The starting design is a 120-residue nanobody set against a DNA-binding protein from Archaea, and the prediction finds no settled way for it to sit on that target. All structures and binding effects described here come from a model, so experiments might tell a different story.

Target sequence: MKEDKEKIQKQILEMENMAKQYLSQEALVRFGNLKSAHPDKAFQVSAVICQLANEGHLKSVINDQQFKDLLLRIEPENRQSSFRIMRK

Starting nanobody: QVQLQESGGGLVQAGGSLRLSCAASGSGLSIIRMDWDRQAPGKQRELVATISTTGNIDYADSVKGRFTISRDNAKNTVYLQMNSLKPEDTAVYYCNAFVFTSSGGTADYWGQGTQVTVSS

Structure prediction before any mutation:
Amino acid sequence: MKEDKEKIQKQILEMENMAKQYLSQEALVRFGNLKSAHPDKAFQVSAVICQLANEGHLKSVINDQQFKDLLLRIEPENRQSSFRIMRK
Amino acid sequence: QVQLQESGGGLVQAGGSLRLSCAASGSGLSIIRMDWDRQAPGKQRELVATISTTGNIDYADSVKGRFTISRDNAKNTVYLQMNSLKPEDTAVYYCNAFVFTSSGGTADYWGQGTQVTVSS
């Protein structure tokens, strides 16, 4: 029980640290704020970034605007929201 | 471009089961999340189930314990197993894909939908 929780937490930190390597300085600041306010979402976006990297889909560092767009997409949207219209 | 093709809909008696499939095809895009939505006549479209590329899963409360979403990465296919179906589940079911492109943008893709009708 205790040993399993320590393994999971280490895996979370390793994944988050790996994901940060793909973030610009501005995106890193946003990630830090996200981690403080919503650690579950910080882990979610870290997992997505690592998966994208493993699949070879990340050609360059994710800038802050791209990171914001990614955050909007990793959770289901309110279908009445106009945010989908802002897709570019 | 990503194309989504739903299949598996049909007419079924209450208490029955159906399995929906959504096959994704295309190139140069990375799908980060796939959703099943549904829309009954005269109702707003609602989220039914979601699965991320990393396997995180969530369900609408109305379907928890009855529906199961799963993914076959080798086939780029997502499934929705629907058990213990009720007349209230009658709707058009849509598969949706959300992608992050190599150029750093995002895009959404929507299937045409498949009709599920549950008779009492």

Residues are numbered sequentially along each chain, not by an antibody scheme. Every swap is made in the nanobody, whose binding loops are CDR1, CDR2 and CDR3. Each variant is built on and compared with the template, meaning the best design so far.

Q: What does Leu29Gly/Asp108Leu do, with one swap in CDR1 and the other in CDR3?

A: It is predicted to impair binding. The variant trades a hydrophobic side chain for flexibility at 29, and a negative charge for a hydrophobic group at 108. Neither it nor the starting design docks reliably, so contacts cannot explain the result. The starting design remains the template.

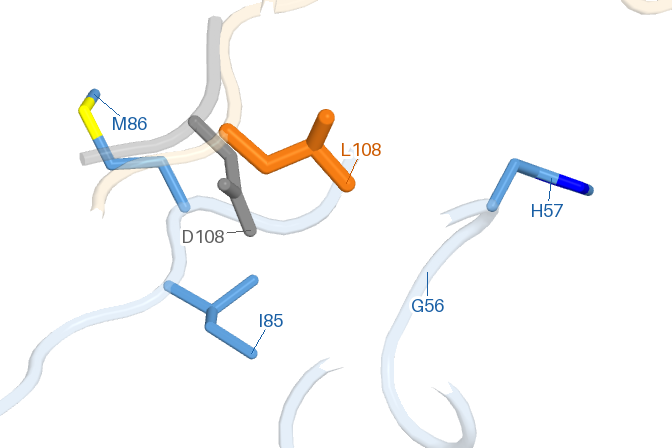
Asp108Leu near target His57, Ile85 and Met86, with the old binder overlaid on the new pose, the old side chain in gray, the new one in orange and target residues in blue. Dashes in these pictures mark polar contacts in a single prediction; the text goes by what most predictions agree on, which may be fewer bonds.

Q: How does Ser52Leu, in CDR2, compare?

A: It comes out ahead in the prediction. With serine there is no dependable pose, whereas the leucine settles against Ile74 on a target helix. Replacing a small polar group with a larger nonpolar one plausibly gives the loop a hydrophobic foothold. This variant becomes the template.

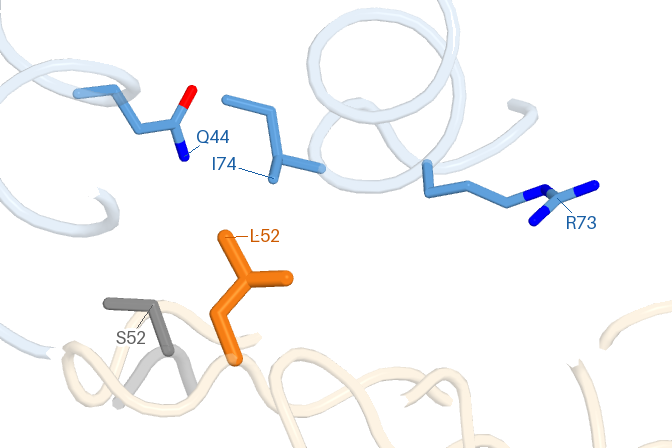
Ser52Leu with target Gln44, Arg73 and Ile74.

Q: What follows from Ser102Asp in CDR3?

A: Predicted binding is essentially unchanged. The serine rests against target Lys59, while the aspartate only grazes it. An acid beside a lysine might seem a natural match, but no salt bridge appears, perhaps because both charges are well served by water. The template keeps Ser102.

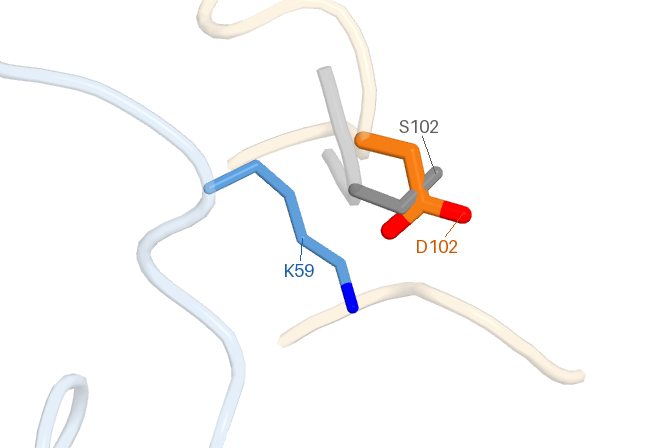
Ser102Asp beside target Lys59.

Q: What happens when a CDR2 swap and a CDR3 swap are combined in Asp58Tyr/Phe100Leu?

A: The modelled interaction gets weaker. In the template, Asp58 merely brushes target Pro76, while Phe100 lies against a hydrophobic cluster formed by target Leu52, Leu58 and Ile62. The variant has no reliable pose. Losing the broad aromatic ring may loosen this template's grip, though the pair alone cannot show which swap is responsible. Neither is kept.

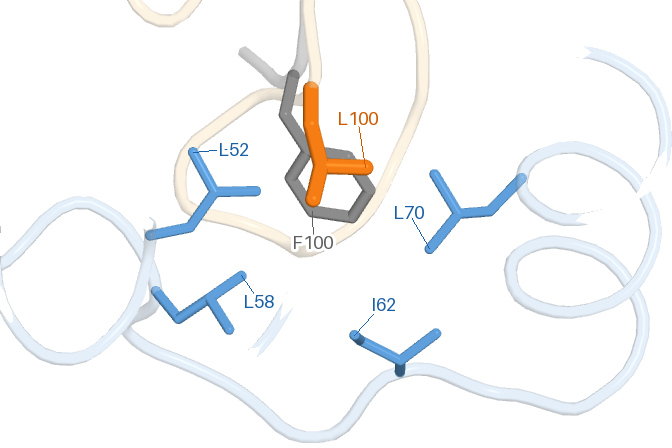
Phe100Leu with target Leu52, Leu58, Ile62 and Leu70.

Q: And with valine at both positions, Asp58Val/Phe100Val?

A: This variant falls behind in the prediction too. The pose again becomes uncertain, leaving no trustworthy counterpart to Asp58's light touch on target Pro76 or Phe100's packing in the cluster. Valine is hydrophobic but much shorter than phenylalanine and may not span that surface, although the swap at 58 could also contribute. The template stands.

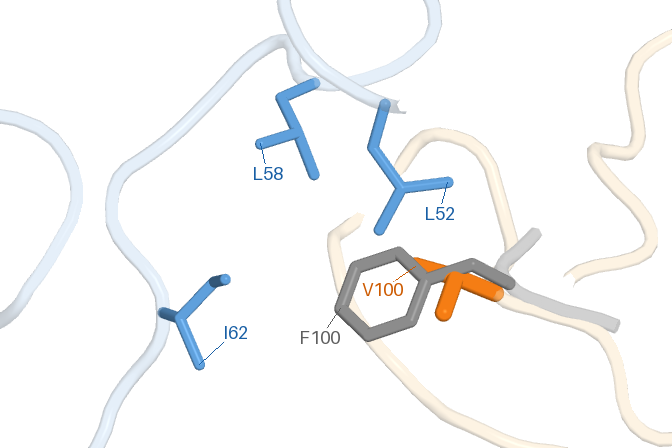
Phe100Val with target Leu52, Leu58 and Ile62.

Q: What is the effect of Thr54Ala in CDR2?

A: It is predicted to impair binding severely. Thr54 nestles against Ala47 and Val48 on a target helix, and with alanine the nanobody no longer finds a definite position. Threonine's branched side chain probably fills space beside these small nonpolar residues that a lone methyl group cannot. Thr54 stays.

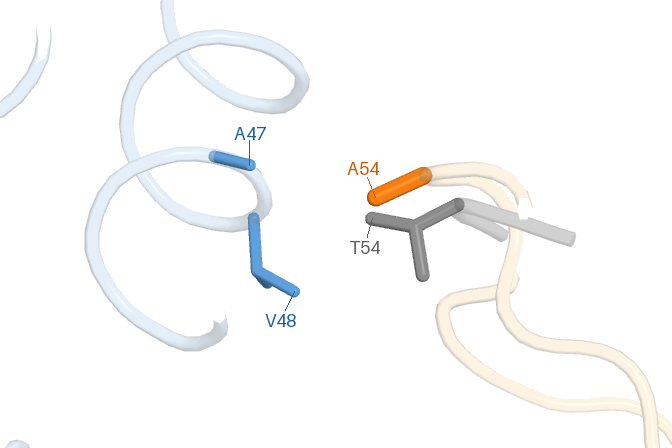
Thr54Ala next to target Ala47 and Val48.

Q: How does Arg33Lys fare in CDR1?

A: The prediction has it about level with the template. Arg33 hydrogen-bonds to the backbone of target Arg73 and Glu75. Lysine loses those bonds and puts its positive charge near target Arg73 and Arg84. The nanobody's Ile32 also leaves target Val48, and its Phe98 leaves target Leu70. These changes look unfavorable, so the contacts do not explain the tie, though they suggest that arginine's bonds are dispensable. The swap is not adopted.

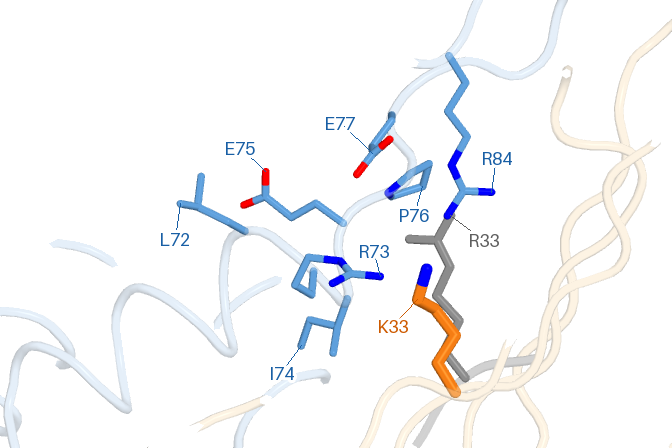
Arg33Lys with target Arg73, Glu75, Arg84 and their neighbors.

Q: What comes of Ser30Tyr/Asp35Trp, both in CDR1?

A: The modelled interaction gets much weaker. In the template, Ser30 sits against His57 in a target loop, and Asp35 has no consistent partner. With both enlarged to aromatic residues, the complex loses its defined arrangement. Crowding is one possible cause and the loss of an acid is another, but the swaps cannot be judged separately. Both are dropped.

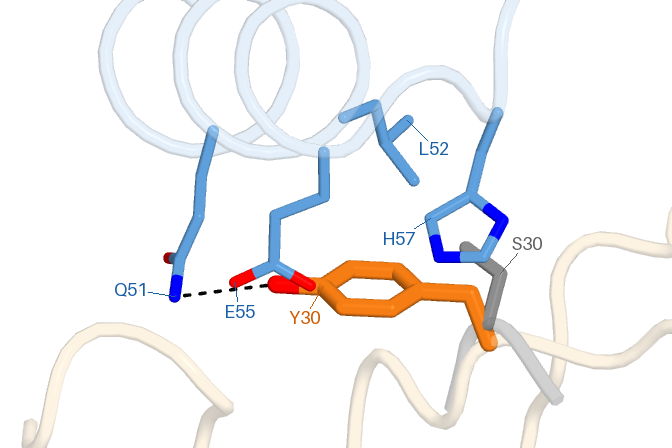
Ser30Tyr with target Gln51, Leu52, Glu55 and His57.

Q: What does Asp58Tyr do on its own?

A: It makes no real difference to predicted binding. Tyrosine lies against target Pro76, which aspartate hardly reaches, and aromatic rings often pair well with proline. The nanobody's Ser102 also gains contact with target Leu58. Possibly offsetting this, its Arg33 comes near the like-charged target Arg79 and its Phe98 loses target Leu70.

The template is unchanged. Since Asp58Tyr is tolerated alone, the earlier setback with Asp58Tyr/Phe100Leu points to Phe100Leu or to the combination.

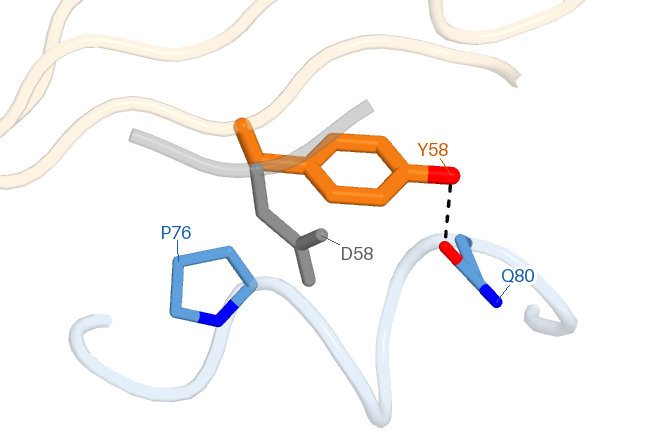
Asp58Tyr with target Pro76 and Gln80.

Q: Where does Thr53Val, in CDR2, leave the design?

A: Far ahead in the prediction. Threonine makes only glancing contact with target Gln51, but valine fits against Val48, Gln51 and Leu52 along that helix. The two side chains have nearly the same shape, with a methyl replacing a hydroxyl, so the gain probably comes from presenting a wholly nonpolar group to a largely hydrophobic surface.

The other loops respond as well. The nanobody's Ser30 hydrogen-bonds to the backbone of target His57, and the backbones of its Gly104 and Gly105 bond to target Asn63 and Gln66, respectively, although its Ile32 loses target Val48. This variant is the new template, carrying Ser52Leu/Thr53Val.

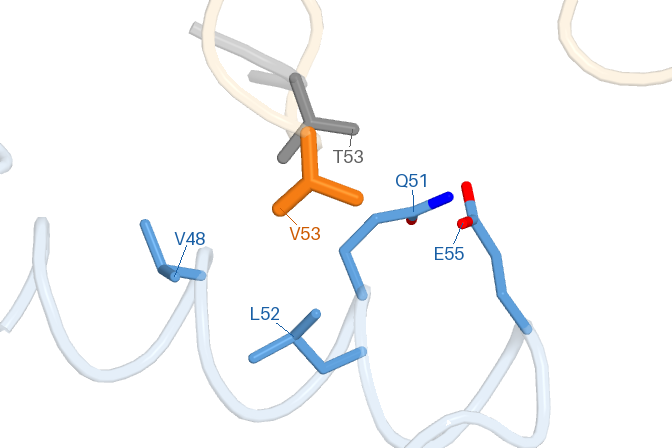
Thr53Val with target Val48, Gln51, Leu52 and Glu55.

Q: How does the design respond to Asn96Asp in CDR3?

A: The swap is predicted to impair binding. Asn96 lightly touches target Arg73, whereas aspartate forms a salt bridge with target Arg84. The nanobody's Arg33 also stops sitting near the like charge of target Arg73, but its framework residue Trp110 comes away from target Met86. That lost packing, or the cost of removing water from a new charge, may outweigh the electrostatic gains. Asn96 is retained.

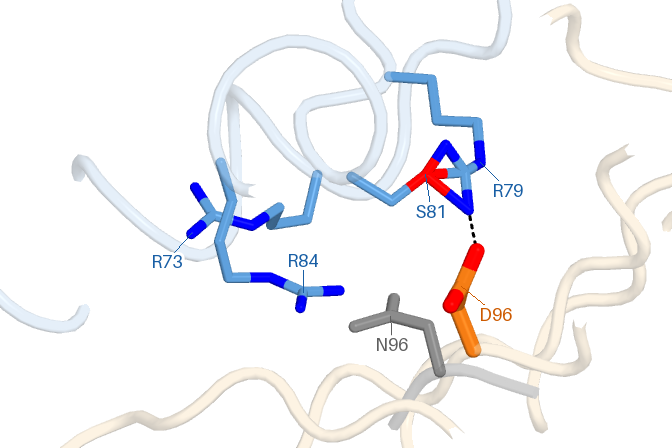
Asn96Asp with target Arg73, Arg79, Ser81 and Arg84.

Q: What about Gly104Ser, also in CDR3?

A: It comes out behind in the prediction. Glycine's backbone hydrogen bond to target Asn63 disappears, serine finds no lasting partner, and the pose shifts. The nanobody's Ser102 gains bonds to the backbone of target Lys59 and Ser60 and rests against the latter, while its Arg33 moves away from target Arg73. However, its Ser30 loses the bond to target His57 and its Val53 loses target Leu52. Glycine allows backbone shapes that other residues resist, and this loop may need one. The template keeps Gly104.

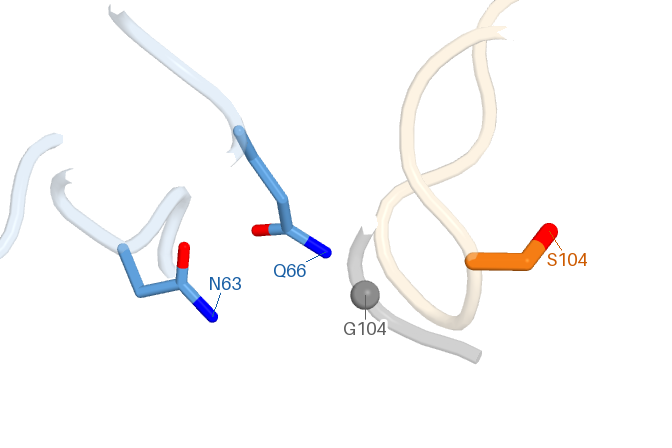
Gly104Ser with target Asn63 and Gln66.

Q: What is the result of Ser30Ala/Arg33Ser in CDR1?

A: The modelled interaction gets stronger. Position 30 exchanges its hydrogen bond to the target His57 backbone for packing against target Leu52 and His57. Position 33 gives up its bonds to the backbone of target Arg73 and Glu75, but also sheds a positive charge near Arg73, which serine only skims.

The pose shifts, bringing the nanobody's Trp110 against target Arg87 while its Ile32 leaves target Leu52 and its Asp58 leaves target Pro76. Better nonpolar fit and less repulsion are both plausible, and neither swap can take sole credit. Both enter the template.

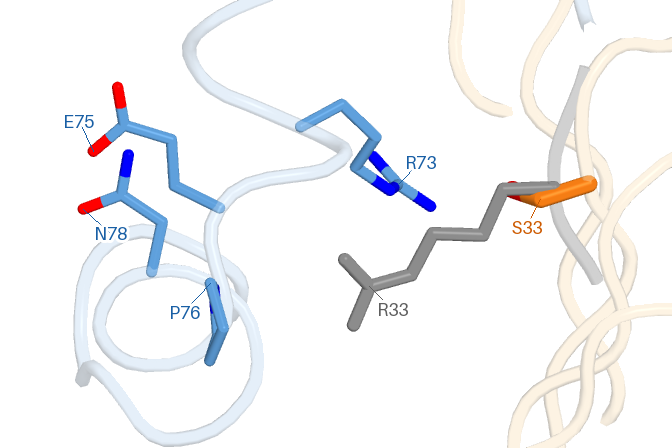
Arg33Ser with target Arg73, Glu75, Pro76 and Asn78.

Q: How does Tyr59Asp/Gly104Leu perform, with swaps in CDR2 and CDR3?

A: It lands far behind in the prediction. Position 59 has no persistent target contact before or after. Leucine at 104 loses glycine's bond to target Asn63 and finds no replacement. The neighboring Gly105 and Thr106 both let go of target Gln66, and the nanobody's Val53 loses target Leu52.

New contacts from its Ile32, Ser33 and Trp110, to target Leu52, Arg73 and Arg84 respectively, apparently do not compensate. The pattern fits a need for glycine at 104, although Tyr59Asp may add harm of its own. Neither swap is carried forward.

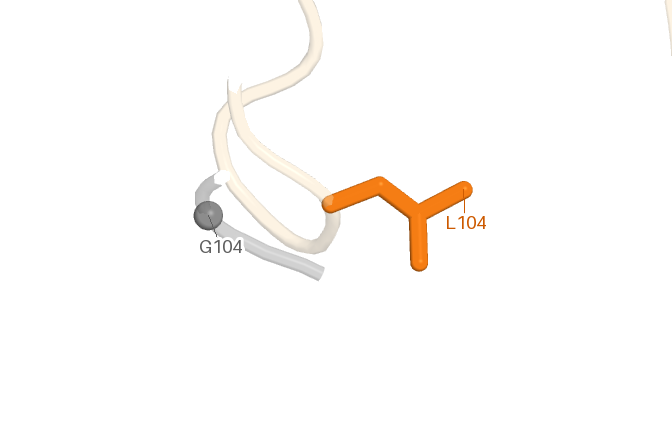
Gly104Leu with the old binder overlaid on the new pose and no target residue near enough to be drawn.

Q: What does Gly28Asp/Phe100Leu do, with swaps in CDR1 and CDR3?

A: Predicted binding holds roughly steady. Neither residue at 28 engages the target consistently. Phe100 spans target Leu52, Leu58, Ile62, Gln66 and Leu70, while leucine keeps only Ile62. Meanwhile the nanobody's Ile32 picks up target Val48 and Leu52, and its framework Arg45 meets target Met86, which may make up the difference. The ring thus seems more replaceable here than in the earlier template, though the partner swap differs too. The template stays as it is.

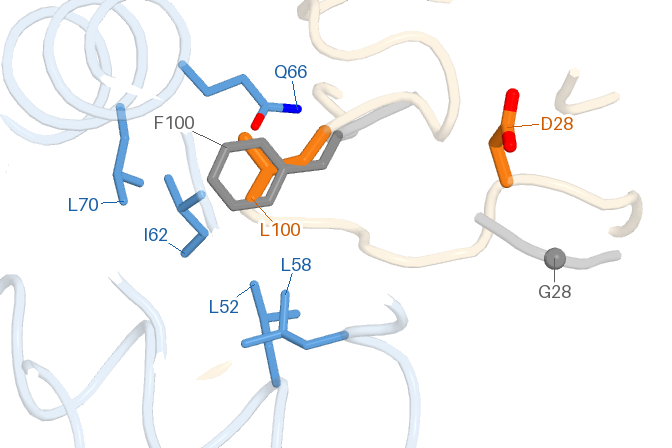
Gly28Asp/Phe100Leu with target Leu52, Leu58, Ile62, Gln66 and Leu70.

Q: How does Ile32Val in CDR1 turn out?

A: The modelled interaction is about as strong as before. Isoleucine leans on target Leu70, while the shorter valine makes only faint contact with target Val48, Leu52 and Leu70. The nanobody's Phe100 also loses target Leu58. The position seems to tolerate a slightly smaller hydrophobic residue, but the swap offers no advantage and is not kept.

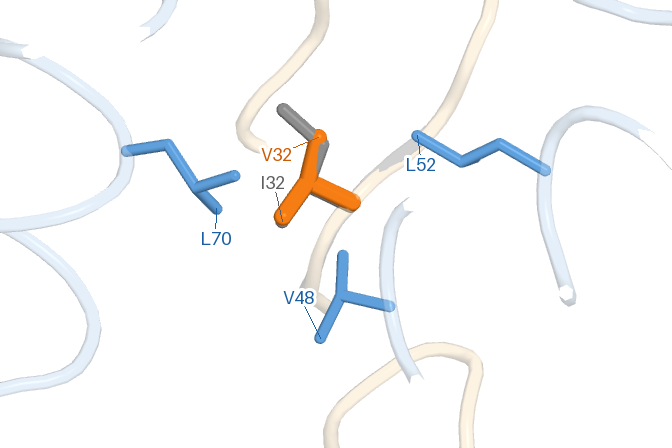
Ile32Val with target Val48, Leu52 and Leu70.

The best design overall carries Ser30Ala/Arg33Ser/Ser52Leu/Thr53Val. It comes out far ahead of the start in the prediction and has a confidently modelled interface.

Final nanobody: QVQLQESGGGLVQAGGSLRLSCAASGSGLAIISMDWDRQAPGKQRELVATILVTGNIDYADSVKGRFTISRDNAKNTVYLQMNSLKPEDTAVYYCNAFVFTSSGGTADYWGQGTQVTVSS

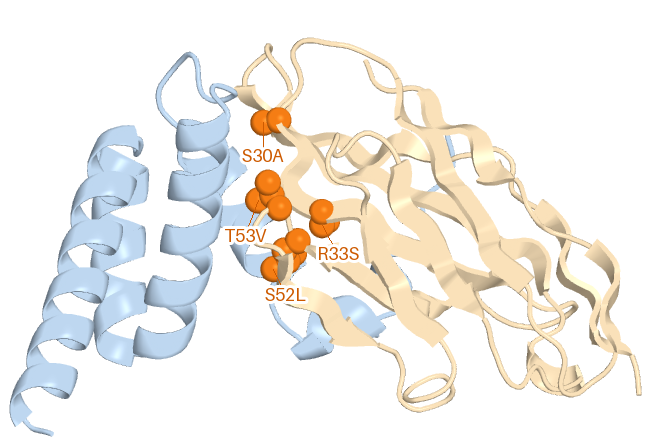
The whole final complex, with the target in pale blue, the nanobody in pale orange and side chains that differ from the start as orange spheres.

The predictions favor a binder that covers the target's hydrophobic surface with closely fitting side chains. Nanobody Val53 and Thr54 supply compact, branched groups for the helix bearing target Ala47, Val48, Gln51 and Leu52. The binder's Ala30 meets target Leu52 and His57, its Ile32 meets target Leu70, and its Phe100 reaches across the cluster around target Leu58 and Ile62. Leucine is favored over serine at binder position 52, although its early contact with target Ile74 is not evident in the final interface.

In CDR3, the predictions favor glycine at 104, which with Gly105 offers backbone hydrogen bonds to target Asn63 and Gln66. The binder's Thr106 bonds to target Asp69, and its Phe98 lies against target Asp69 and Arg73. The target's arginine-rich region is met by acidic and neutral polar groups: binder Asp35 forms salt bridges with Arg73 and Arg84, Asp108 pairs with Arg73, and Asn96 hydrogen-bonds to it. A small neutral residue at 33 is favored, at least together with Ala30. The framework adds packing from Leu47 on target Arg79 and Trp110 on target Arg87.

The changes to avoid, by these predictions, are shrinking Thr54 to alanine, giving position 104 a side chain, and placing large aromatics at 30 and 35 together. Trimming Phe100 brings no predicted gain in any pairing tried. Nor does adding an acid near a basic target residue reliably help: aspartate is neutral in effect at 102 and unfavorable at 96, even with a new salt bridge.